Biochemist: A glutamate sits beside a hydrophobic patch on the helices of Huntingtin-interacting protein K, the target of this nanobody.

Target: MSVIGDRRSREQKAKQEREKELAKVTIKKEDLELIMNEMEISRAAAERSLREHMGNVVDALITLTN

Starting nanobody: EVQLVESGGGLVQAGESLRLSCAASGSIANALMAGWYRQPPGKQREGVAAITGSGVPVYAESVKGRFAISKANAKNTVYLQMNSLRPEDTAVYYCKVHDSYGHYWGQGTQVTVSS

In silico complex, binder last:
Amino acid sequence: MSVIGDRRSREQKAKQEREKELAKVTIKKEDLELIMNEMEISRAAAERSLREHMGNVVDALITLTN
Amino acid sequence: EVQLVESGGGLVQAGESLRLSCAASGSIANALMAGWYRQPPGKQREGVAAITGSGVPVYAESVKGRFAISKANAKNTVYLQMNSLRPEDTAVYYCKVHDSYGHYWGQGTQVTVSS
């Protein structure tokens, strides 16, 4: 097994684990609707941002303005 | 370029209140976003409260009902009223403003809440 192959396997497993953790994040409907309205973006984009910020609506909003 | 200076931090006991101020060197009337972040000891920085360009206040769940953000455009100042403080609110609090020219951060003010 090559060193490059081993690193790819660890990176893929780490990515899968992060995705599982993000999927567990509770999304509040009011936060989702606020982000959609204020940033004029899709529900999917707002939901992704909230999950990436562990449900912190302030972090999600501020990052989206970047 | 806008410079931001936070003040109002300090040491208080649990259950007490503090009011943070963020004085801007220029106009913040047209800011796209203004708000407060905090960094607790040994933890990552997290968003606390923000006011959107449309004037809507937004809060992290951990502070909702206890903290109130406001923006006084005439004074070029953003405030954070912090009531019913808890030891877990202990952190360095940072002001952030985003306008059409860029993003600006203050240097932070320490808030320590003893049990």
């Amino acid at each position: 097994m090559s060193v490059i192959g081993d690193r790819r396997s660890r990176e893929q497993k780490a990515k899968q684990e992060r995705e599982k953790e993000l999927a567990k994040v509770t999304i509040k409907k009011e936060d989702l609707e606020l982000i959609m309205n204020e940033m004029e973006i899709s529900r999917a984009a707002a939901e992704r941002s909230l999950r990436e910020h562990m449900g912190n609506v302030v972090d999600a909003l501020i990052t989206l303005t970047n | 370029e806008v410079q931001l200076v936070e003040s109002g931090g300090g040491l208080v006991q649990a259950g007490e209140s503090l009011r943070l101020s963020c004085a801007a060197s220029g106009s913040i009337a047209n800011a796209l976003m203004a708000g407060w972040y905090r960094q607790p000891p040994g933890k990552q920085r997290e968003g606390v409260a923000a006011i959107t360009g449309s004037g809507v206040p937004v809060y992290a769940e951990s502070v909702k009902g206890r903290f109130a953000i406001s923006k006084a455009n005439a004074k070029n100042t953003v405030y954070l009223q912090m009531n019913s403080l808890r030891p877990e609110d202990t952190a360095v609090y940072y002001c952030k403003v985003h306008d059409s020219y860029g993003h600006y951060w203050g240097q932070g003010t320490q808030v320590t809440v003893s049990s």

Numbering is sequential along each chain, not by an antibody scheme. How do they meet?

Structural biologist: Every structure and binding effect here is computed, not measured. The binder's CDR2 loop reaches that glutamate, target Glu38. CDR1, CDR2 and the framework cover the patch around target Leu61 and Ile62, while CDR3 meets target Thr65 and Asn66.

Biochemist: Does editing the binder's CDR3 tyrosine 101 to glycine lose affinity?

Structural biologist: No, predicted affinity is preserved. Neither residue steadily touches the target, although binder His98 loses its hydrogen bond to the target's Thr65 backbone. The starting design remains the current lead.

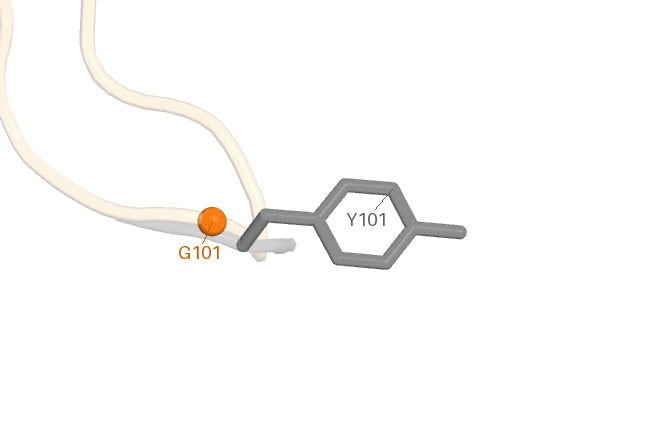
Tyrosine 101 to glycine, with the old side chain gray and the new orange; target residues, blue elsewhere, are too distant to appear. Each close-up shows one of several predicted models, with close polar atoms joined by dashes; the text follows the consensus of the predictions, so the two can differ.

Biochemist: How do leucine 32 to lysine, methionine 33 to isoleucine and glycine 53 to serine affect the favourability of binding?

Structural biologist: It is predicted to rise, making this the current lead. In CDR1, Ile33 keeps methionine's contacts with target Leu61 and Thr65 and adds Ile62. Lys32 makes no steady contact, and Ser53 grazes target Glu38. Fuller hydrophobic packing may help, but no edit is isolated.

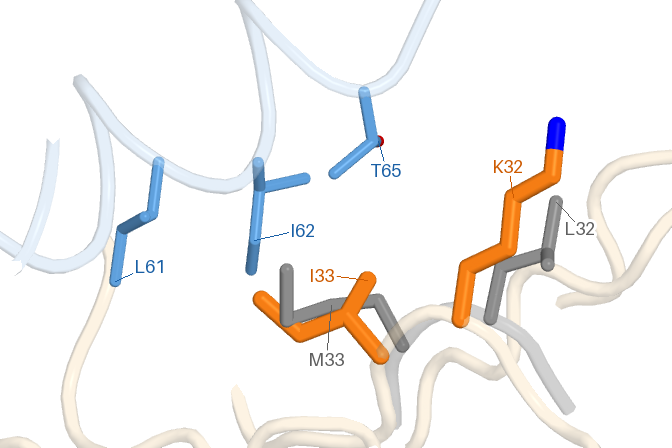
Methionine 33 to isoleucine and leucine 32 to lysine, with target Leu61, Ile62 and Thr65.

Biochemist: Do alanine 50 to valine, serine 54 to asparagine and valine 58 to glutamate, all in CDR2, weaken the interaction?

Structural biologist: Yes, the modelled interaction weakens greatly, leaving no reliable pose. In the current lead, Ser54 hydrogen-bonds to target Glu38, and binder Val58 nestles against target Leu34, Val57 and Leu61. Burying a charge there is one plausible culprit.

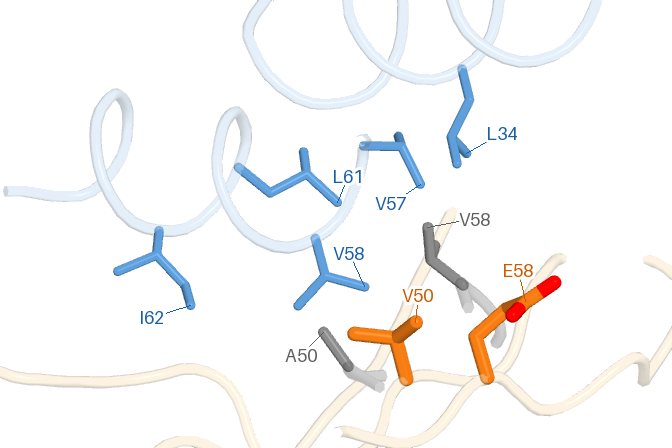
Valine 58 to glutamate and alanine 50 to valine, with target Leu34, Val57, Val58, Leu61 and Ile62.

Biochemist: Is affinity lost with isoleucine 33 to glutamine, valine 58 to threonine and tyrosine 59 to phenylalanine?

Structural biologist: Yes, predicted affinity falls, and the binder's placement becomes uncertain. Binder Tyr59 only brushes the target, but the other edits put polar groups against the hydrophobic patch, which may explain it.

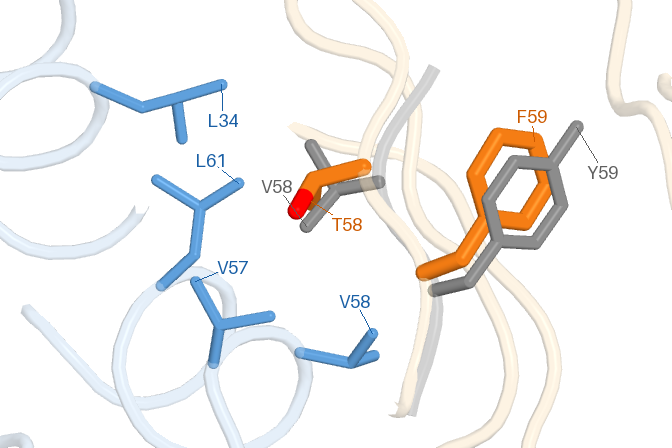
Valine 58 to threonine and tyrosine 59 to phenylalanine, with target Leu34, Val57, Val58 and Leu61.

Biochemist: What does threonine 52 to glycine do to the favourability of binding?

Structural biologist: It goes down in the prediction, with no dependable pose. This CDR2 threonine both rests against target Glu38 and hydrogen-bonds to it; glycine has no side chain for either job.

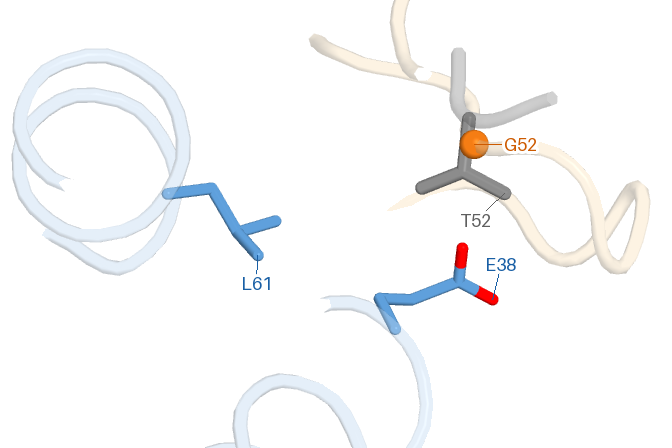
Threonine 52 to glycine, with target Glu38 and Leu61.

Biochemist: Does histidine 98 to phenylalanine weaken the interaction?

Structural biologist: Yes, it is expected to, and the docking becomes unclear. This CDR3 histidine hydrogen-bonds to the side chain and backbone of target Thr65. Phenylalanine keeps a ring but lacks the polar atoms, probably the reason.

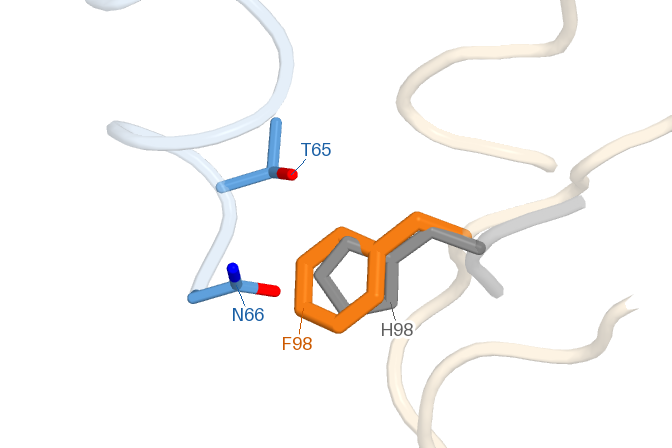
Histidine 98 to phenylalanine, with target Thr65 and Asn66.

Biochemist: Does a variant with proline 57 to threonine, valine 58 to leucine and histidine 103 to phenylalanine lose affinity?

Structural biologist: No, computed affinity is preserved, so the current lead stays. Leu58 keeps valine's contacts with target Leu34, Val57 and Leu61, and Thr57 newly grazes Leu34. Phe103 gives up histidine's hydrogen bond to target Asn66. Gains and losses could be cancelling.

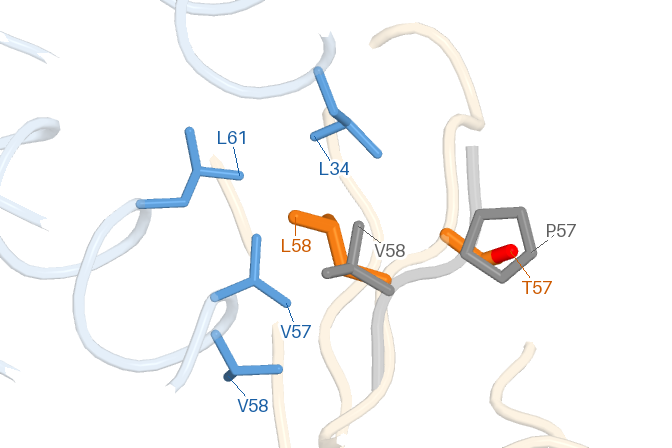
Valine 58 to leucine and proline 57 to threonine, with target Leu34, Val57, Val58 and Leu61.

Biochemist: How is favourability affected by threonine 52 to phenylalanine?

Structural biologist: Binding is predicted to be less favourable, without a clear pose. Like glycine, phenylalanine cannot offer target Glu38 a hydroxyl, so bulk seems no substitute for that hydrogen bond.

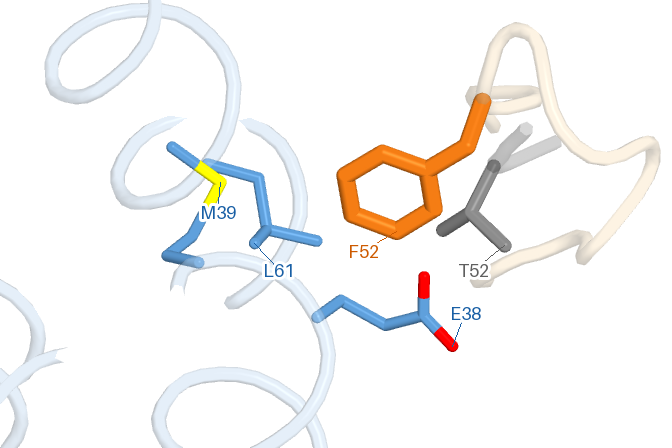
Threonine 52 to phenylalanine, with target Glu38, Met39 and Leu61.

Biochemist: Does alanine 50 to tyrosine weaken the interaction?

Structural biologist: Yes, the modelled interaction weakens, and no pose is convincing. Alanine already skims target Val58 and Ile62, so there may be no room for a ring.

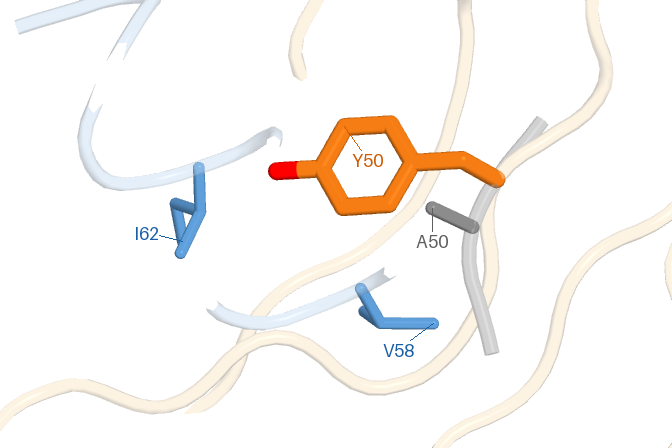
Alanine 50 to tyrosine, with target Val58 and Ile62.

Biochemist: Does isoleucine 33 to glutamate cost affinity?

Structural biologist: Yes, predicted affinity drops, with the binder's position unresolved. Isoleucine covers target Leu61, Ile62 and Thr65. A carboxylate there would probably shed water without finding a compensating charge.

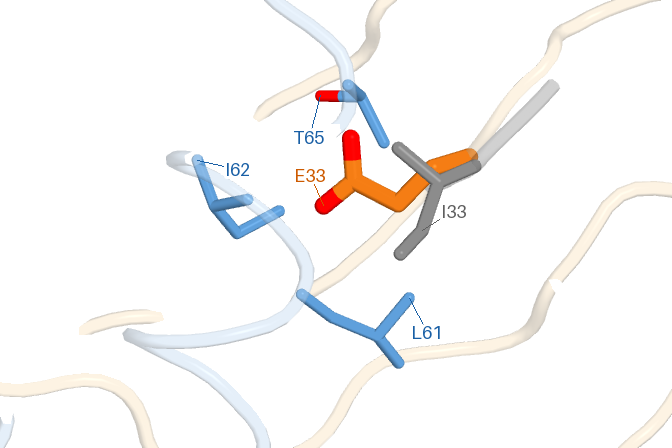
Isoleucine 33 to glutamate, with target Leu61, Ile62 and Thr65.

Biochemist: How does proline 57 to leucine affect favourability?

Structural biologist: It goes up in the prediction, and this becomes the current lead. The contacts don't explain why: neither CDR2 residue steadily touches the target, and binder His98 even loses a hydrogen bond to target Thr65.

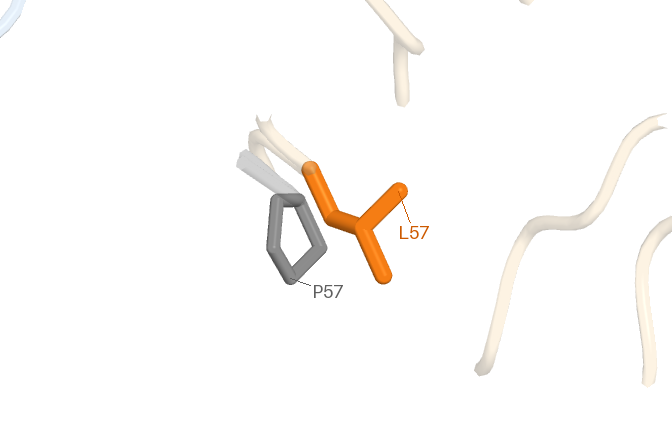
Proline 57 to leucine, with no target residue close enough to draw.

Biochemist: Does histidine 98 to asparagine weaken the interaction?

Structural biologist: No, the modelled interaction tightens, and this is now the current lead. Histidine hydrogen-bonds to the target's Thr65 backbone, whereas asparagine bonds to Thr65, Asn66 and the Ile62 backbone. Its amide, both donor and acceptor, seems well matched. Elsewhere, binder Tyr37 gains contact with target Asp59 as binder Gly47 loses its bond there.

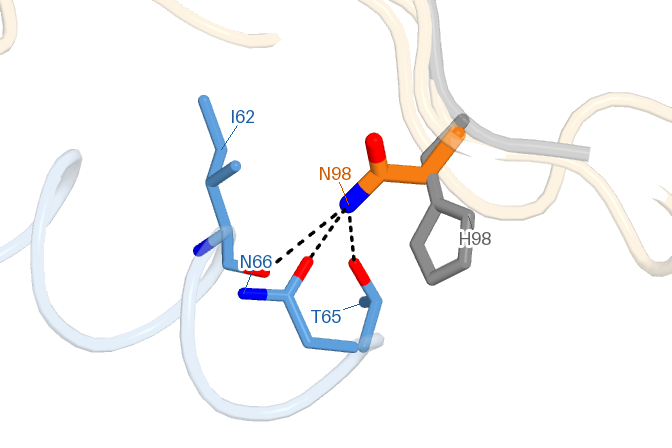
Histidine 98 to asparagine, with target Ile62, Thr65 and Asn66.

Biochemist: On this background, does tyrosine 101 to glycine lose affinity?

Structural biologist: No, expected affinity again holds. Neither residue engages the target, and the current lead keeps its tyrosine.

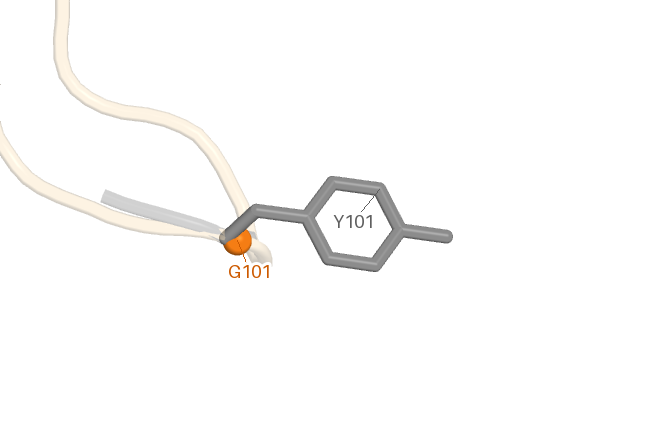
Tyrosine 101 to glycine, with no target residue within drawing range.

Biochemist: What happens to favourability with asparagine 30 to serine?

Structural biologist: It is essentially unaffected in the prediction, so the edit isn't kept. This CDR1 position makes no steady contact either way, though binder Val58 now also touches the target's own Val58.

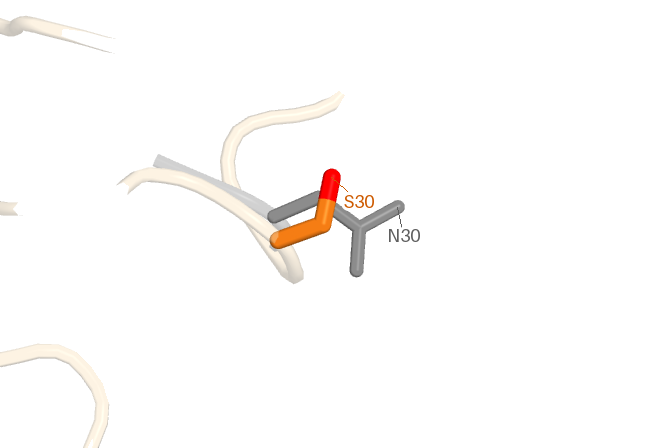
Asparagine 30 to serine, with no target residue near enough to show.

Biochemist: Does histidine 103 to threonine weaken the interaction?

Structural biologist: Yes, it is predicted to. This CDR3 histidine leans on target Asn66, which the shorter threonine hardly reaches. Binder Lys32 also loses target Thr65, and binder Tyr37 loses target Asp59, though binder Gly47 regains it. That suggests a wider shift.

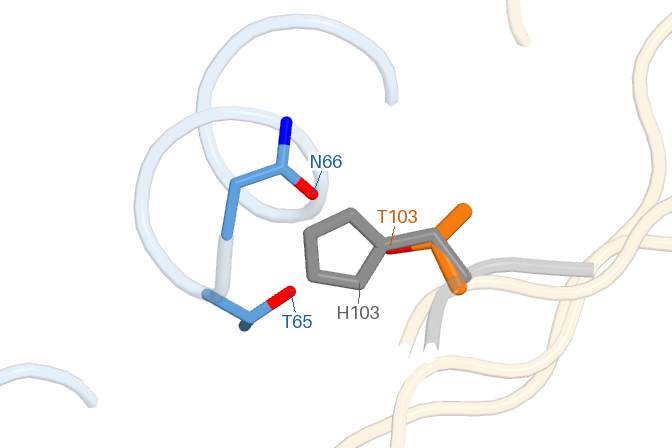
Histidine 103 to threonine, with target Thr65 and Asn66.

Biochemist: Is affinity lost with alanine 50 to leucine, serine 54 to tyrosine and valine 56 to lysine?

Structural biologist: Yes, predicted affinity falls steeply, with no trustworthy pose. In the current lead, Ala50 sits against target Ile62, while Ser54 and Val56 meet target Glu38. Every replacement is larger, so crowding may outweigh any attraction between lysine and glutamate.

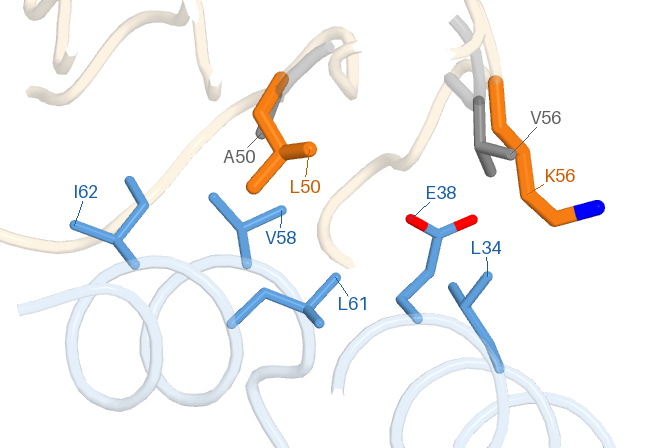
Alanine 50 to leucine and valine 56 to lysine, with target Leu34, Glu38, Val58, Leu61 and Ile62.

Biochemist: How does asparagine 98 to serine affect favourability?

Structural biologist: Computed favourability goes down. Serine loses the hydrogen bonds to target Ile62, Thr65 and Asn66, merely grazing the last, although binder His103 gains a bond to it. Polarity apparently needs sufficient reach here.

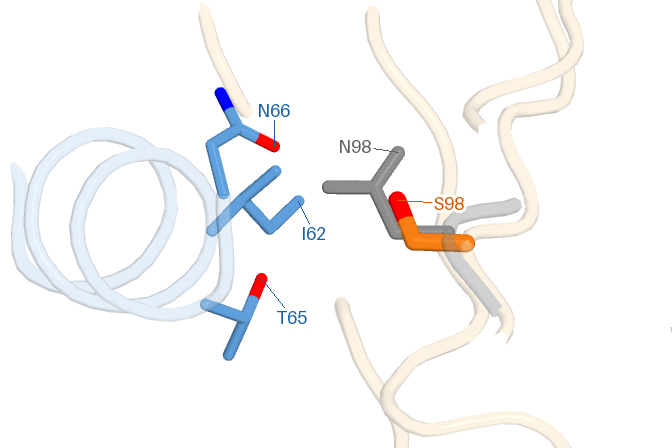
Asparagine 98 to serine, with target Ile62, Thr65 and Asn66.

Biochemist: Do isoleucine 33 to leucine, valine 56 to leucine and asparagine 98 to serine weaken the interaction?

Structural biologist: Yes, greatly, in the prediction. Ser98 again forfeits asparagine's bonds. Leu33 keeps isoleucine's partners and Leu56 adds target Leu34, but binder Tyr37 and Ala50 lose target Asp59 and Ile62, respectively. The drop exceeds serine's alone, so one or both leucines probably contribute.

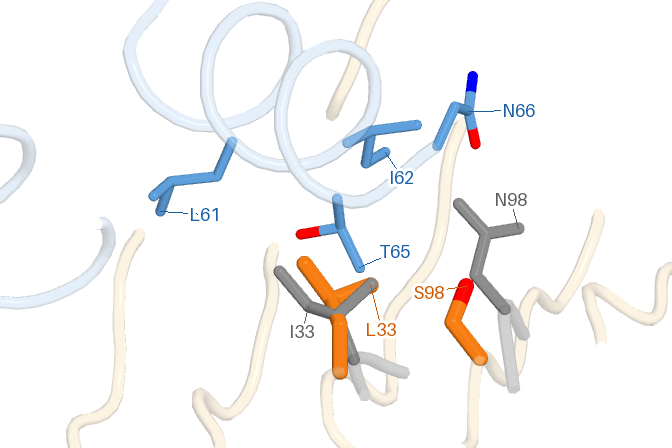
Isoleucine 33 to leucine and asparagine 98 to serine, with target Leu61, Ile62, Thr65 and Asn66.

Biochemist: Does a variant with alanine 34 to valine, leucine 57 to proline and histidine 103 to proline lose affinity?

Structural biologist: Yes, the predicted loss is large. Pro103 leaves target Asn66, and binder Ala50 leaves target Ile62. Binder positions 34 and 57 make no steady contact before or after, but restoring Pro57 undoes an earlier gain. The blame may be shared.

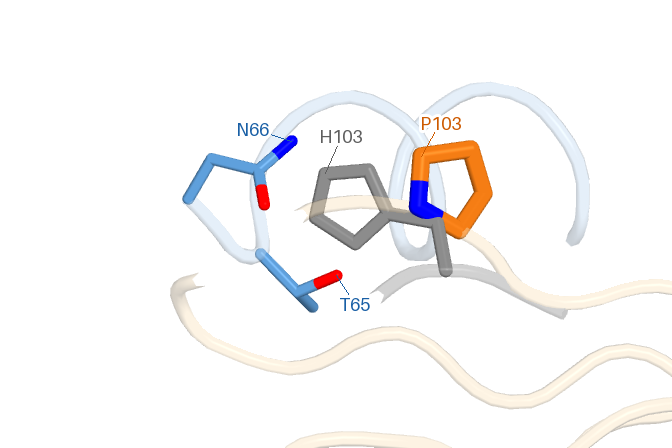
Histidine 103 to proline, with target Thr65 and Asn66.

Biochemist: Which design is best overall?

Structural biologist: The one carrying Lys32, Ile33, Ser53, Leu57 and Asn98. It is predicted to bind far better than the start, with moderate confidence in its interface.

Final nanobody: EVQLVESGGGLVQAGESLRLSCAASGSIANAKIAGWYRQPPGKQREGVAAITSSGVLVYAESVKGRFAISKANAKNTVYLQMNSLRPEDTAVYYCKVNDSYGHYWGQGTQVTVSS

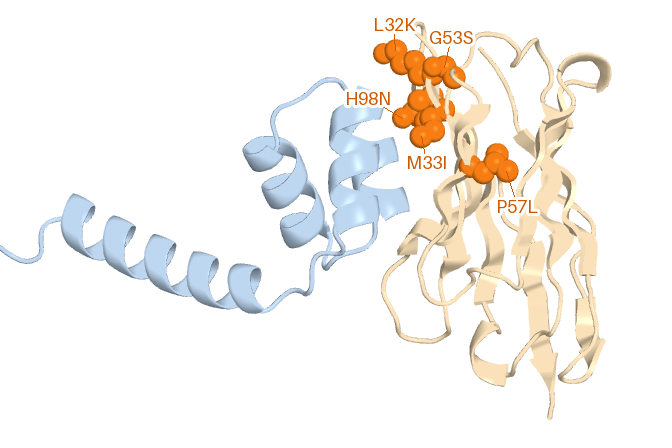
The final complex, target pale blue and binder pale orange, with side chains that differ from the start as orange spheres.

Biochemist: What does this target want from a binder?

Structural biologist: The predictions favour hydrophobic side chains over the target's Leu34, Val57, Leu61 and Ile62: isoleucine at binder position 33, valine or perhaps leucine at 58, and a small alanine at 50. Target Glu38 suits the hydroxyls of binder Thr52 and Ser54, with Val56 alongside. Target Thr65 and Asn66 suit an amide at binder position 98, supported by His103. From the binder's framework, Tyr37, Gly47 and Glu61 hold target Asp59, Asn56 and Lys28, respectively. Leucine is preferred to proline at binder position 57, for unclear reasons.

The predictions disfavour charge against the hydrophobic patch, bulk at binder position 50, removing the hydroxyl at 52, and a nonpolar or too-short side chain at 98.